Designing a small protein against a bacterial cytidylate kinase-like protein

The target is a cytidylate kinase-like family protein from Bacteria. The surface covered by the binder, a 73-residue minibinder, is a strand with greasy helix faces and charged patches around it. The structures and the effects on binding described here are all computed: reasonable guesses from a structure prediction model, not laboratory measurements.

Target sequence: MAVITIAREFGAGGKTLGTKVADKLGYTLIDEEIVEMVAKEANVSPDWVDSIAKETGSEGFLPRLIKKIGPYRKGYVGIAMEKNPGYIDGDLYISILHNIIPKIASQDNVIIIGRGGQYILSDHPNTYHFLMIAKLEHRITFMMENYNLNRKQAQIVVDKQDKRRLNLYRYFAKTDYNHPKLYHMVFNMDKVRMEEAVNTVVQLASGVSAS

Starting binder sequence: MEEIEFSDSPEDIVRKFLEENGLDDNAYVVLSSDKDIFWATIIGPDPNGKRLSFFMFIFKEGDRLVAKTSPYK

Backbone model:
């Protein structure tokens, strides 16, 4: 049983890796969007995540999480506009992440994408940290192919998402998020096939889950 | 659905996407903007029902907005 964190440059295929590893291991995938949503709800109701984490039943943690948010908003489908997406107050946001990410990890058998998991869980037992990198051209091509964007659109999206990652790590007061020493492995997706990366993560996590 | 053209607002585009895909009862959406691009983080089944979250990117093209989502997950 293990916890996996995946950091990545935008467009390097982190969600694809996480999805495929989750399928092979039967793990729950908690992507960056889910973490951001949980952080916003936890800001309003700090005990909310703990209450969901303690619930038992036939459903896993992630379906229970979405179900609570869904019914809360059912009669009022809200679309929130944010000037600075994912930002409430840099210090407050980081504090909330430090609260919620360990609680998500405590579910065990989870894959957490982004949002500083490699820092917050750096000393967490049975946790494996991975980074995916790729050249800019690779990441632009990925966006063009996967979202049917033209090159100009893909360049804009990649640039904005790269800035969002940089801003996040500035709030952590860290400028070294892509430093190899933070991770069990770094995958250069210009050179490594997705299947090879998936198999390596599965091997590493299942080979060390028993103590 | 890969492209949607609307003359109204990014909010209208997201609302119609949710209605067309049966997501309007249980979707959680954060619509964000930066200059001339909007994106929606949508938490719910994607149009193929394979995952719980995805992006929609919304670009200005002339006086219209065009939405792009992944056709496959």
């Amino acid at each position: 049983m293990a916890v996996i964190t995946i950091a990545r440059e935008f467009g390097a295929g982190g969600k694809t890796l996480g999805t495929k590893v989750a399928d092979k291991l039967g793990y729950t995938l908690i992507d960056e969007e889910i973490v951001e949503m949980v952080a916003k709800e936890a800001n309003v109701s700090p005990d909310w995540v703990d209450s969901i984490a303690k619930e038992t039943g036939s459903e896993g943690f992630l379906p229970r999480l979405i179900k609570k948010i869904g019914p809360y908003r059912k009669g009022y489908v809200g679309i929130a506009m944010e000037k600075n997406p994912g930002y409430i107050d840099g210090d407050l946001y980081i504090s909330i992440l430090h609260n919620i990410i360990p609680k998500i990890a405590s579910q065990d058998n989870v894959i957490i994408i982004g949002r500083g998991g490699q820092y917050i869980l750096s000393d967490h037992p049975n946790t494996y940290h991975f980074l995916m990198i790729a050249k800019l051209e690779h990441r632009i091509t990925f966006m063009m192919e996967n979202y049917n964007l033209n090159r100009k659109q893909a360049q804009i999206v990649v640039d904005k998402q790269d800035k969002r990652r940089l801003n996040l790590y500035r709030y952590f007061a860290k400028t070294d998020y892509n430093h190899p020493k933070l991770y069990h492995m770094v995958f250069n997706m210009d050179k490594v096939r997705m299947e090879e990366a998936v198999n390596t993560v599965v091997q590493l996590a299942s080979g060390v889950s028993a103590s | 659905m890969e492209e949607i053209e609307f003359s109204d607002s990014p909010e209208d585009i997201v609302r119609k996407f949710l209605e067309e895909n049966g997501l309007d009862d249980n979707a959680y959406v954060v619509l964000s903007s930066d200059k001339d691009i909007f994106w929606a983080t949508i938490i719910g089944p994607d149009p193929n029902g394979k995952r719980l979250s995805f992006f929609m990117f919304i670009f200005k093209e002339g006086d219209r907005l065009v939405a792009k989502t992944s056709p496959y997950k």

On the target, the strand from Y76 to E82 lies at the center. To one side, E33, I34, M37, L62, P63, I66 and I69 form a mostly oily patch edged by acids. To the other, M143, Y147, V157 and K160 mix oily, aromatic and basic surface. The starting binder lays its first strand along the target's strand, with L31 making backbone hydrogen bonds to A80 and E82. Binder residues I43 and L52 reach the first patch, F57 and F59 reach the second, and D34 forms a salt bridge with K160. This starting design is the first current lead.

1. The model says that E11K with L18H weakens the predicted interface with the target. In the current lead, E11 on the binder's helix only grazes I79 and M81, and L18 has no steady contact. With both edits, the binder is no longer placed confidently, so there are no new contacts to read and the cause stays open. The lead is unchanged.

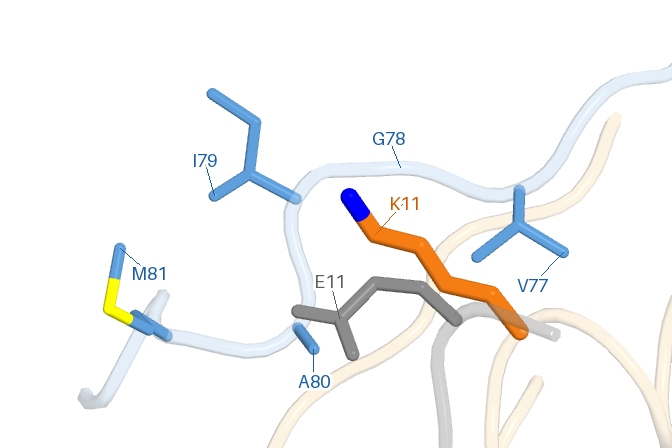
E11K on the binder near target residues V77 to M81, with the old side chain in gray, the new one in orange and the target's residues in blue. Only one of the repeated predictions is pictured each time, with dashes for its possible hydrogen bonds; the discussion ignores those that don't recur across predictions.

2. Our calculations indicate that I43K with F59V disfavors complex formation with the target. I43 sits against I34 and I66. K43 finds a salt bridge with D31 but keeps only I34 as a packing partner. F59 packs on L149, Q153 and V157, while the smaller V59 keeps only Q153. A likely reason is lost oily contact, though the two edits can't be separated. The lead stays.

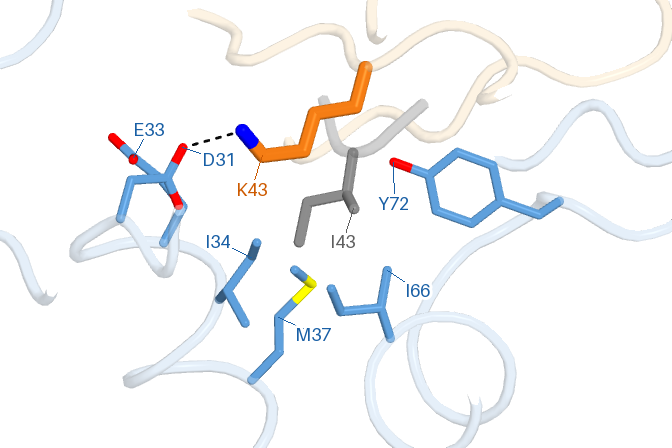
I43K on the binder, shown with target residues D31, E33, I34, M37, I66 and Y72.

3. Next to the current lead, the variant with D34F, T41E and S70M is predicted to bind the target far worse. Before the edits, D34 pairs with K160, T41 packs on E33, and S70 hydrogen-bonds to the backbone of N146 while touching Y147. Afterwards no reliable placement remains. T41E puts an acid where the binder had met the target's E33, so charge repulsion may contribute, but three edits changed at once. The lead stays.

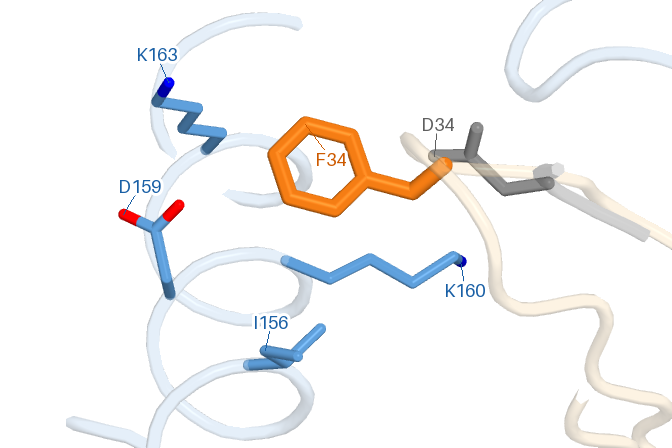
D34F on the binder, shown with target residues I156, D159, K160 and K163.

4. Against the target, the form with E2D and S32A is predicted to perform on a par with the current lead. E2 has no steady target contact, and neither does D2. S32 lightly brushes E82, and A32 does the same. Little was at stake at either position, which probably explains the result. The lead is not replaced.

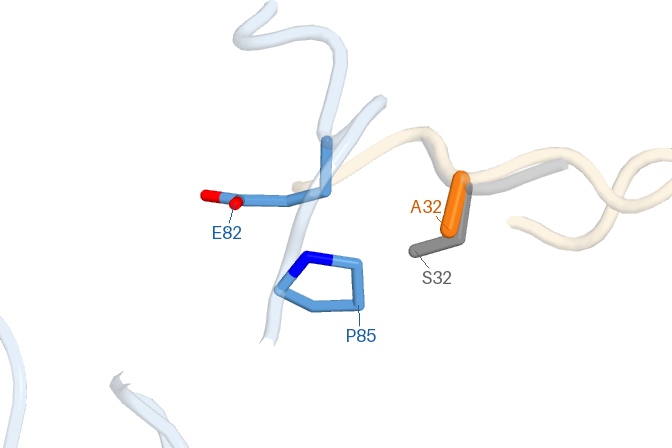
S32A on the binder, shown with target residues E82 and P85.

5. The model says that Y28F, S33T and F54I together leave the predicted interface about as strong as before. Y28 packs on M37, I69 and R73; F28 keeps M37 and picks up I66. S33 has only light contacts, T33 has no steady ones, and position 54 has none before or after. The ring at position 28 still has oily neighbors without its hydroxyl, which may be why little changes. The lead stays.

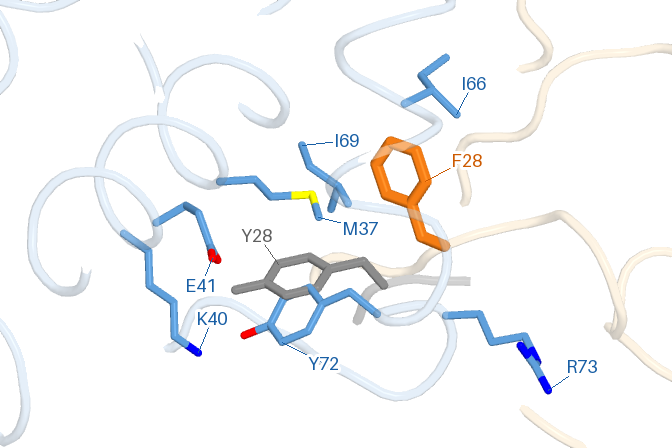
Y28F on the binder, shown with target residues M37, K40, E41, I66, I69, Y72 and R73.

6. Our calculations indicate that L31I with R51Y favors complex formation with the target. L31 packs on I79 and M81 and pairs its backbone with A80 and E82; I31 shows backbone pairing with G78 instead. R51 hardly meets the target, near K15, whereas Y51 packs on L62, P63 and I66. The new aromatic contact is a plausible source of the gain, but the edits were not tested apart. This design becomes the current lead, carrying I31 and Y51 forward.

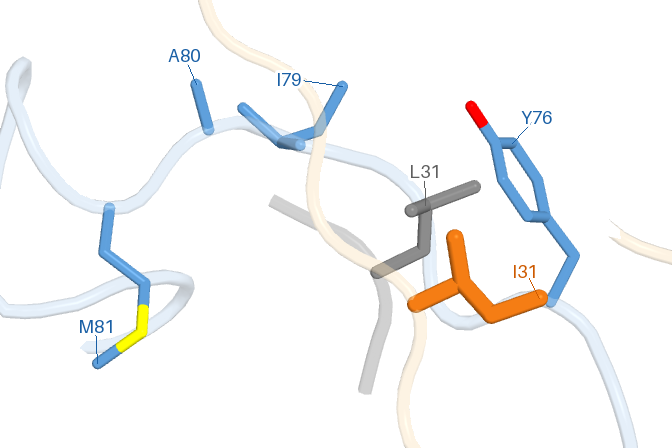
L31I on the binder, shown with target residues Y76, I79, A80 and M81.

7. Next to the current lead, the variant with Y28K and S33D is predicted to bind the target better. Y28 packs on M37 and I69. K28 keeps I69 and adds a hydrogen bond to that residue's backbone. D33, like S33, touches the target only lightly. Nearby, V30 gains M37 and W39 gains V157, while F55 loses Y147. Lysine's length and polarity may suit this edge of the oily patch, though S33D came with it. K28 and D33 join the current lead.

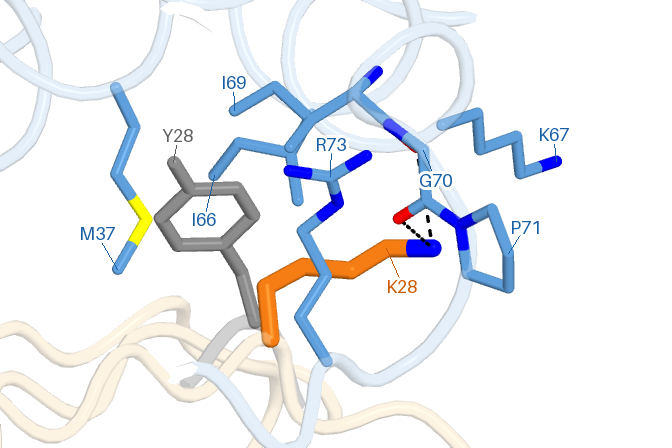
Y28K on the binder, shown with target residues M37, I66, K67, I69, G70, P71 and R73.

8. Against the target, the form with K28E, Y51E and S53T is predicted to perform worse than the current lead. K28 gives up its hydrogen bond and its packing on I69, and E28 rests on P71 instead. Y51 had covered L62, P63 and I66; E51 has no steady contact. T53 keeps the hydrogen bonds of S53 to D31 and K15. Replacing an aromatic ring with a charge on an oily patch probably hurts, but K28E may share the blame. The lead stays.

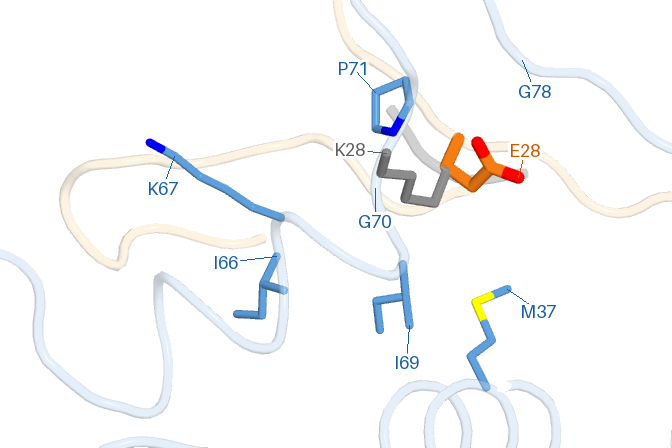
K28E on the binder, shown with target residues M37, I66, K67, I69, G70, P71 and G78.

9. The model says that M1P with S53T leaves the predicted interface with the target about equally strong. Position 1 has no steady target contact in either form. T53 retains the hydrogen bonds to D31 and K15 and adds packing on D31 and E33. Threonine keeps serine's hydroxyl and is only slightly larger, which fits the small effect. The lead is unchanged.

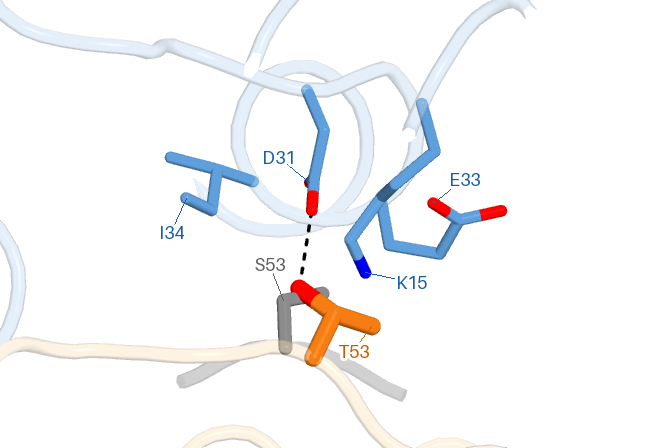
S53T on the binder, shown with target residues K15, D31, E33 and I34.

10. Our calculations indicate that S53T with F55L is roughly neutral toward complex formation with the target. T53 again hydrogen-bonds to D31, this time without the bond to K15. F55 packs on F10 and E33, and L55 keeps F10. Leucine is also oily, so it may replace enough of the phenylalanine here. The lead stays as it was.

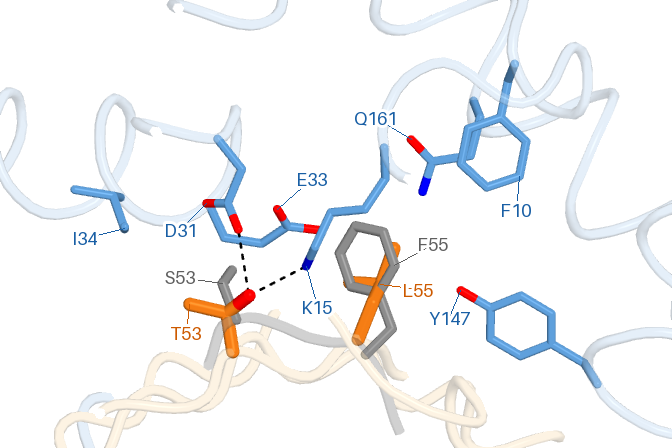
S53T and F55L on the binder, shown with target residues F10, K15, D31, E33, I34, Y147 and Q161.

11. Next to the current lead, the variant with V29L and F57Y is predicted to bind the target worse. L29 gains packing on Y72. Y57 keeps F57's neighbors M143, Y147 and V157 and adds a hydrogen bond to Q161. On paper these are gains, but the whole binder shifts, and W39 loses V157 while F55 loses F10. The local contacts don't explain the result, and neither edit can be singled out. The lead stays.

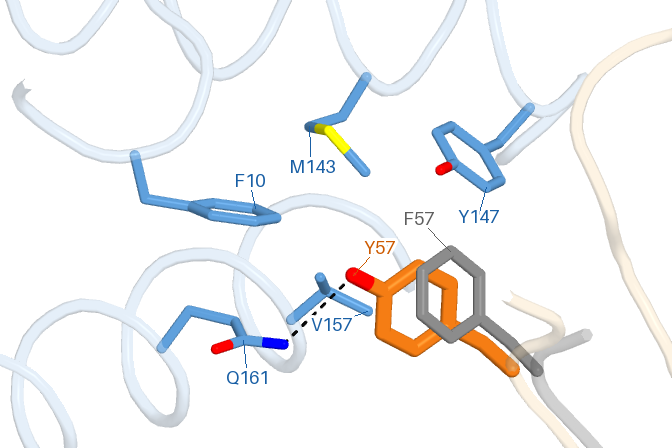
F57Y on the binder, shown with target residues F10, M143, Y147, V157 and Q161.

12. Against the target, the form with I43K and F57I is predicted to perform worse than the current lead. I43 packs on E33, I34, M37 and I66. K43 keeps I34 and forms a salt bridge with D31, but it also sits near the like-charged K15. I57 loses the M143 contact of F57. As in the earlier test of I43K, one salt bridge may not repay the lost oily packing, though each test had a second edit. The lead stays.

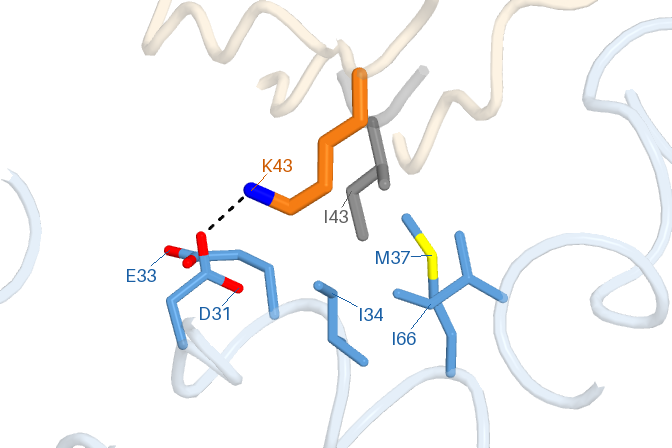
I43K on the binder, shown with target residues D31, E33, I34, M37 and I66.

13. The model says that S32R, D34Y and S70N together greatly strengthen the predicted interface with the target. S32 has no steady contact, while R32 forms salt bridges with E33 and E82, despite K40 and R164 being close by with the same charge. Y34 gives up D34's salt bridge with K160 but packs on K160 and P85. N70 keeps Y147 and hydrogen-bonds to the backbone of N146. The new charge pairing likely helps, but the credit can't be divided among the three. All three edits enter the current lead.

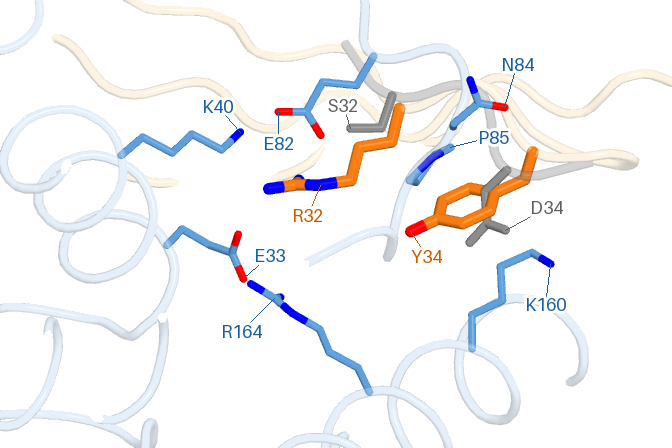
S32R and D34Y on the binder, shown with target residues E33, K40, E82, N84, P85, K160 and R164.

14. Our calculations indicate that Y34W with N70H disfavors complex formation with the target. W34 keeps P85 and K160 and adds R164. H70 packs on N146 and Y147 but loses N70's hydrogen bond to the backbone of N146. That lost bond may matter, yet the larger ring at position 34 changed at the same time. The lead stays.

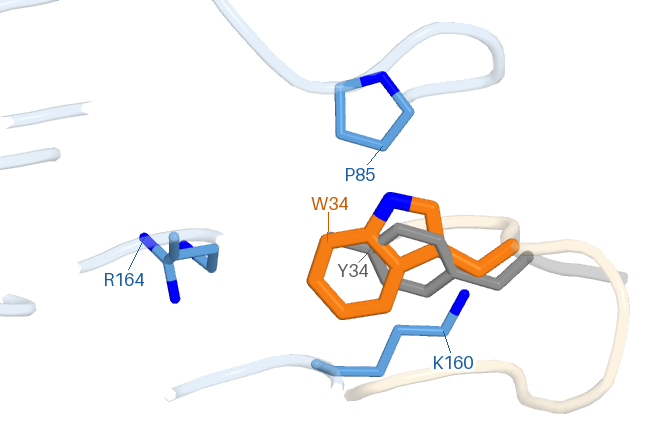
Y34W on the binder, shown with target residues P85, K160 and R164.

15. Next to the current lead, the variant with R15V and D25T is predicted to bind the target about equally well. V15 packs on V77, which R15 only grazes. D25 packs on K74 and hydrogen-bonds to the backbone of G75; T25 merely brushes G75. The backbone bonds from N26 and A27 to Y76 also disappear. A small oily gain may offset these losses, but the contacts don't settle it. The lead stays.

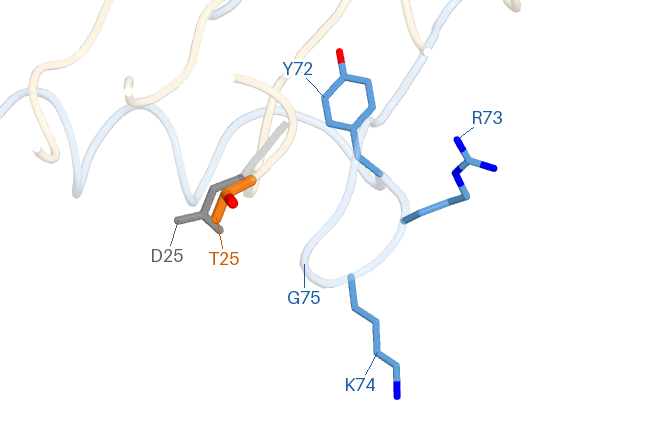
D25T on the binder, shown with target residues Y72, R73, K74 and G75.

16. Against the target, the form with D25A and V29W is predicted to perform worse than the current lead. A25 has no steady contact. V29 packs on I79 and pairs its backbone with G78 and A80, whereas W29 only skims M37. The binder shifts, and E11 and L18 lose their packing on the target's strand. The bulk of tryptophan may not fit beside that strand, though D25A is not excluded as a cause. The lead stays.

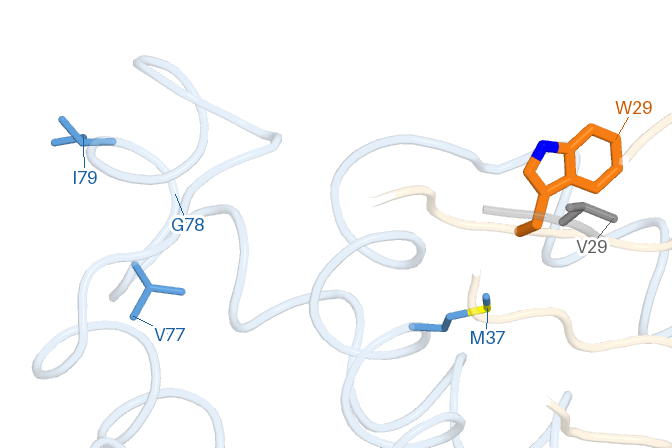
V29W on the binder, shown with target residues M37, V77, G78 and I79.

17. The model says that D25Q with K73Q leaves the predicted interface with the target about as strong as before. Q25 loses D25's contacts with K74 and G75. K73 packs on N146, and Q73 hydrogen-bonds to Y147 instead. N26 and A27 again lose their backbone bonds to Y76. One polar contact replacing another at position 73 may help hold the balance. The lead stays.

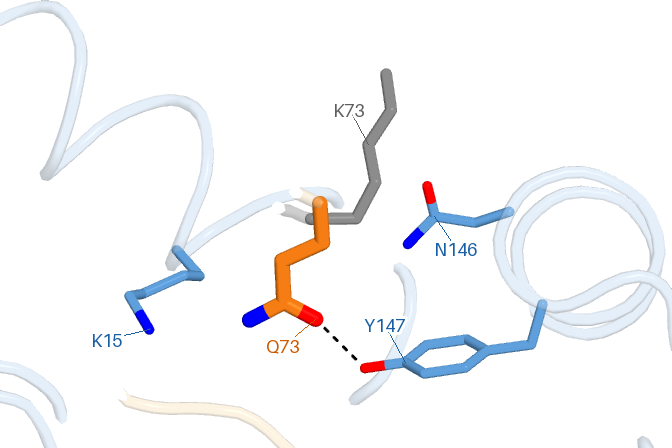
K73Q on the binder, shown with target residues K15, N146 and Y147.

18. Our calculations indicate that S53Q with F55M disfavors complex formation with the target. S53 hydrogen-bonds to D31 and K15 and packs on I34; Q53 keeps only I34. M55 holds on to E33 and gains Y147 but loses F10. The longer glutamine's loss of the D31 bond is a plausible cause, since T53 kept that bond without a predicted penalty, but F55M may contribute. The lead stays.

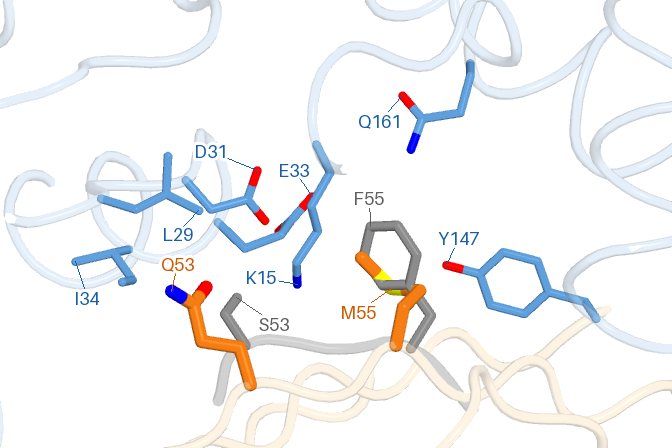
S53Q and F55M on the binder, shown with target residues K15, L29, D31, E33, I34, Y147 and Q161.

The best design overall is therefore the one from paragraph 13. It carries Y28K, L31I, S32R, S33D, D34Y, R51Y and S70N, and is predicted to bind far better than the starting design.

Final binder sequence: MEEIEFSDSPEDIVRKFLEENGLDDNAKVVIRDYKDIFWATIIGPDPNGKYLSFFMFIFKEGDRLVAKTNPYK

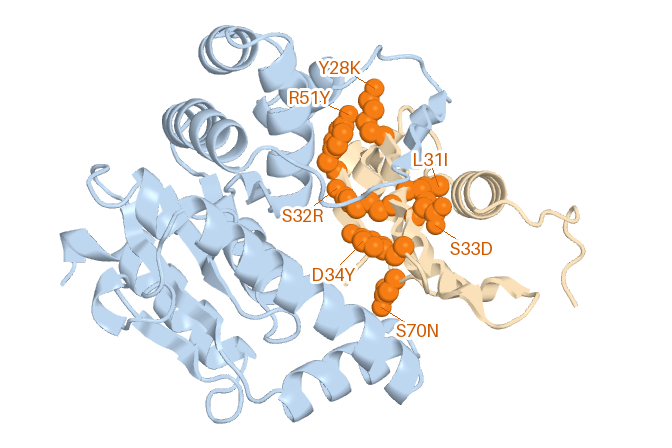
The whole final complex, with the target in pale blue, the binder in pale orange and the side chains that differ from the start as orange spheres.

What this target wants from a binder, as far as the predictions go, is a strand laid along Y76 to E82 with suitable side chains on either side. Along that strand, they favor keeping V29: leucine and tryptophan there both came with a shifted binder and a weaker prediction, though each had a partner edit. Isoleucine at position 31 is part of the best design.

For the oily patch of L62, P63 and I66, the predictions favor an aromatic residue at position 51 and an oily one at 43. Lysine at 43 ranked worse in both of its tests. Position 28 accepts an aromatic ring, and lysine there belongs to an improved design; glutamate appeared only in a weaker one. At 53, a small hydroxyl residue that can reach D31 looks safest.

Near the target's acids E33 and E82, arginine at position 32 is favored, while alanine made no difference in the earlier background. Across M143, Y147 and V157, phenylalanine at 57 is the choice to keep. Position 34 is less clear: tyrosine is in the best design, but phenylalanine and tryptophan appear in weaker ones, always with other edits. Asparagine at 70 suits the backbone of N146 better, it seems, than methionine or histidine. Position 25 tolerates change to threonine or glutamine.

The things to avoid are charges placed on the oily patch, oversized side chains beside the central strand, and the assumption that one new contact makes up for several lost ones.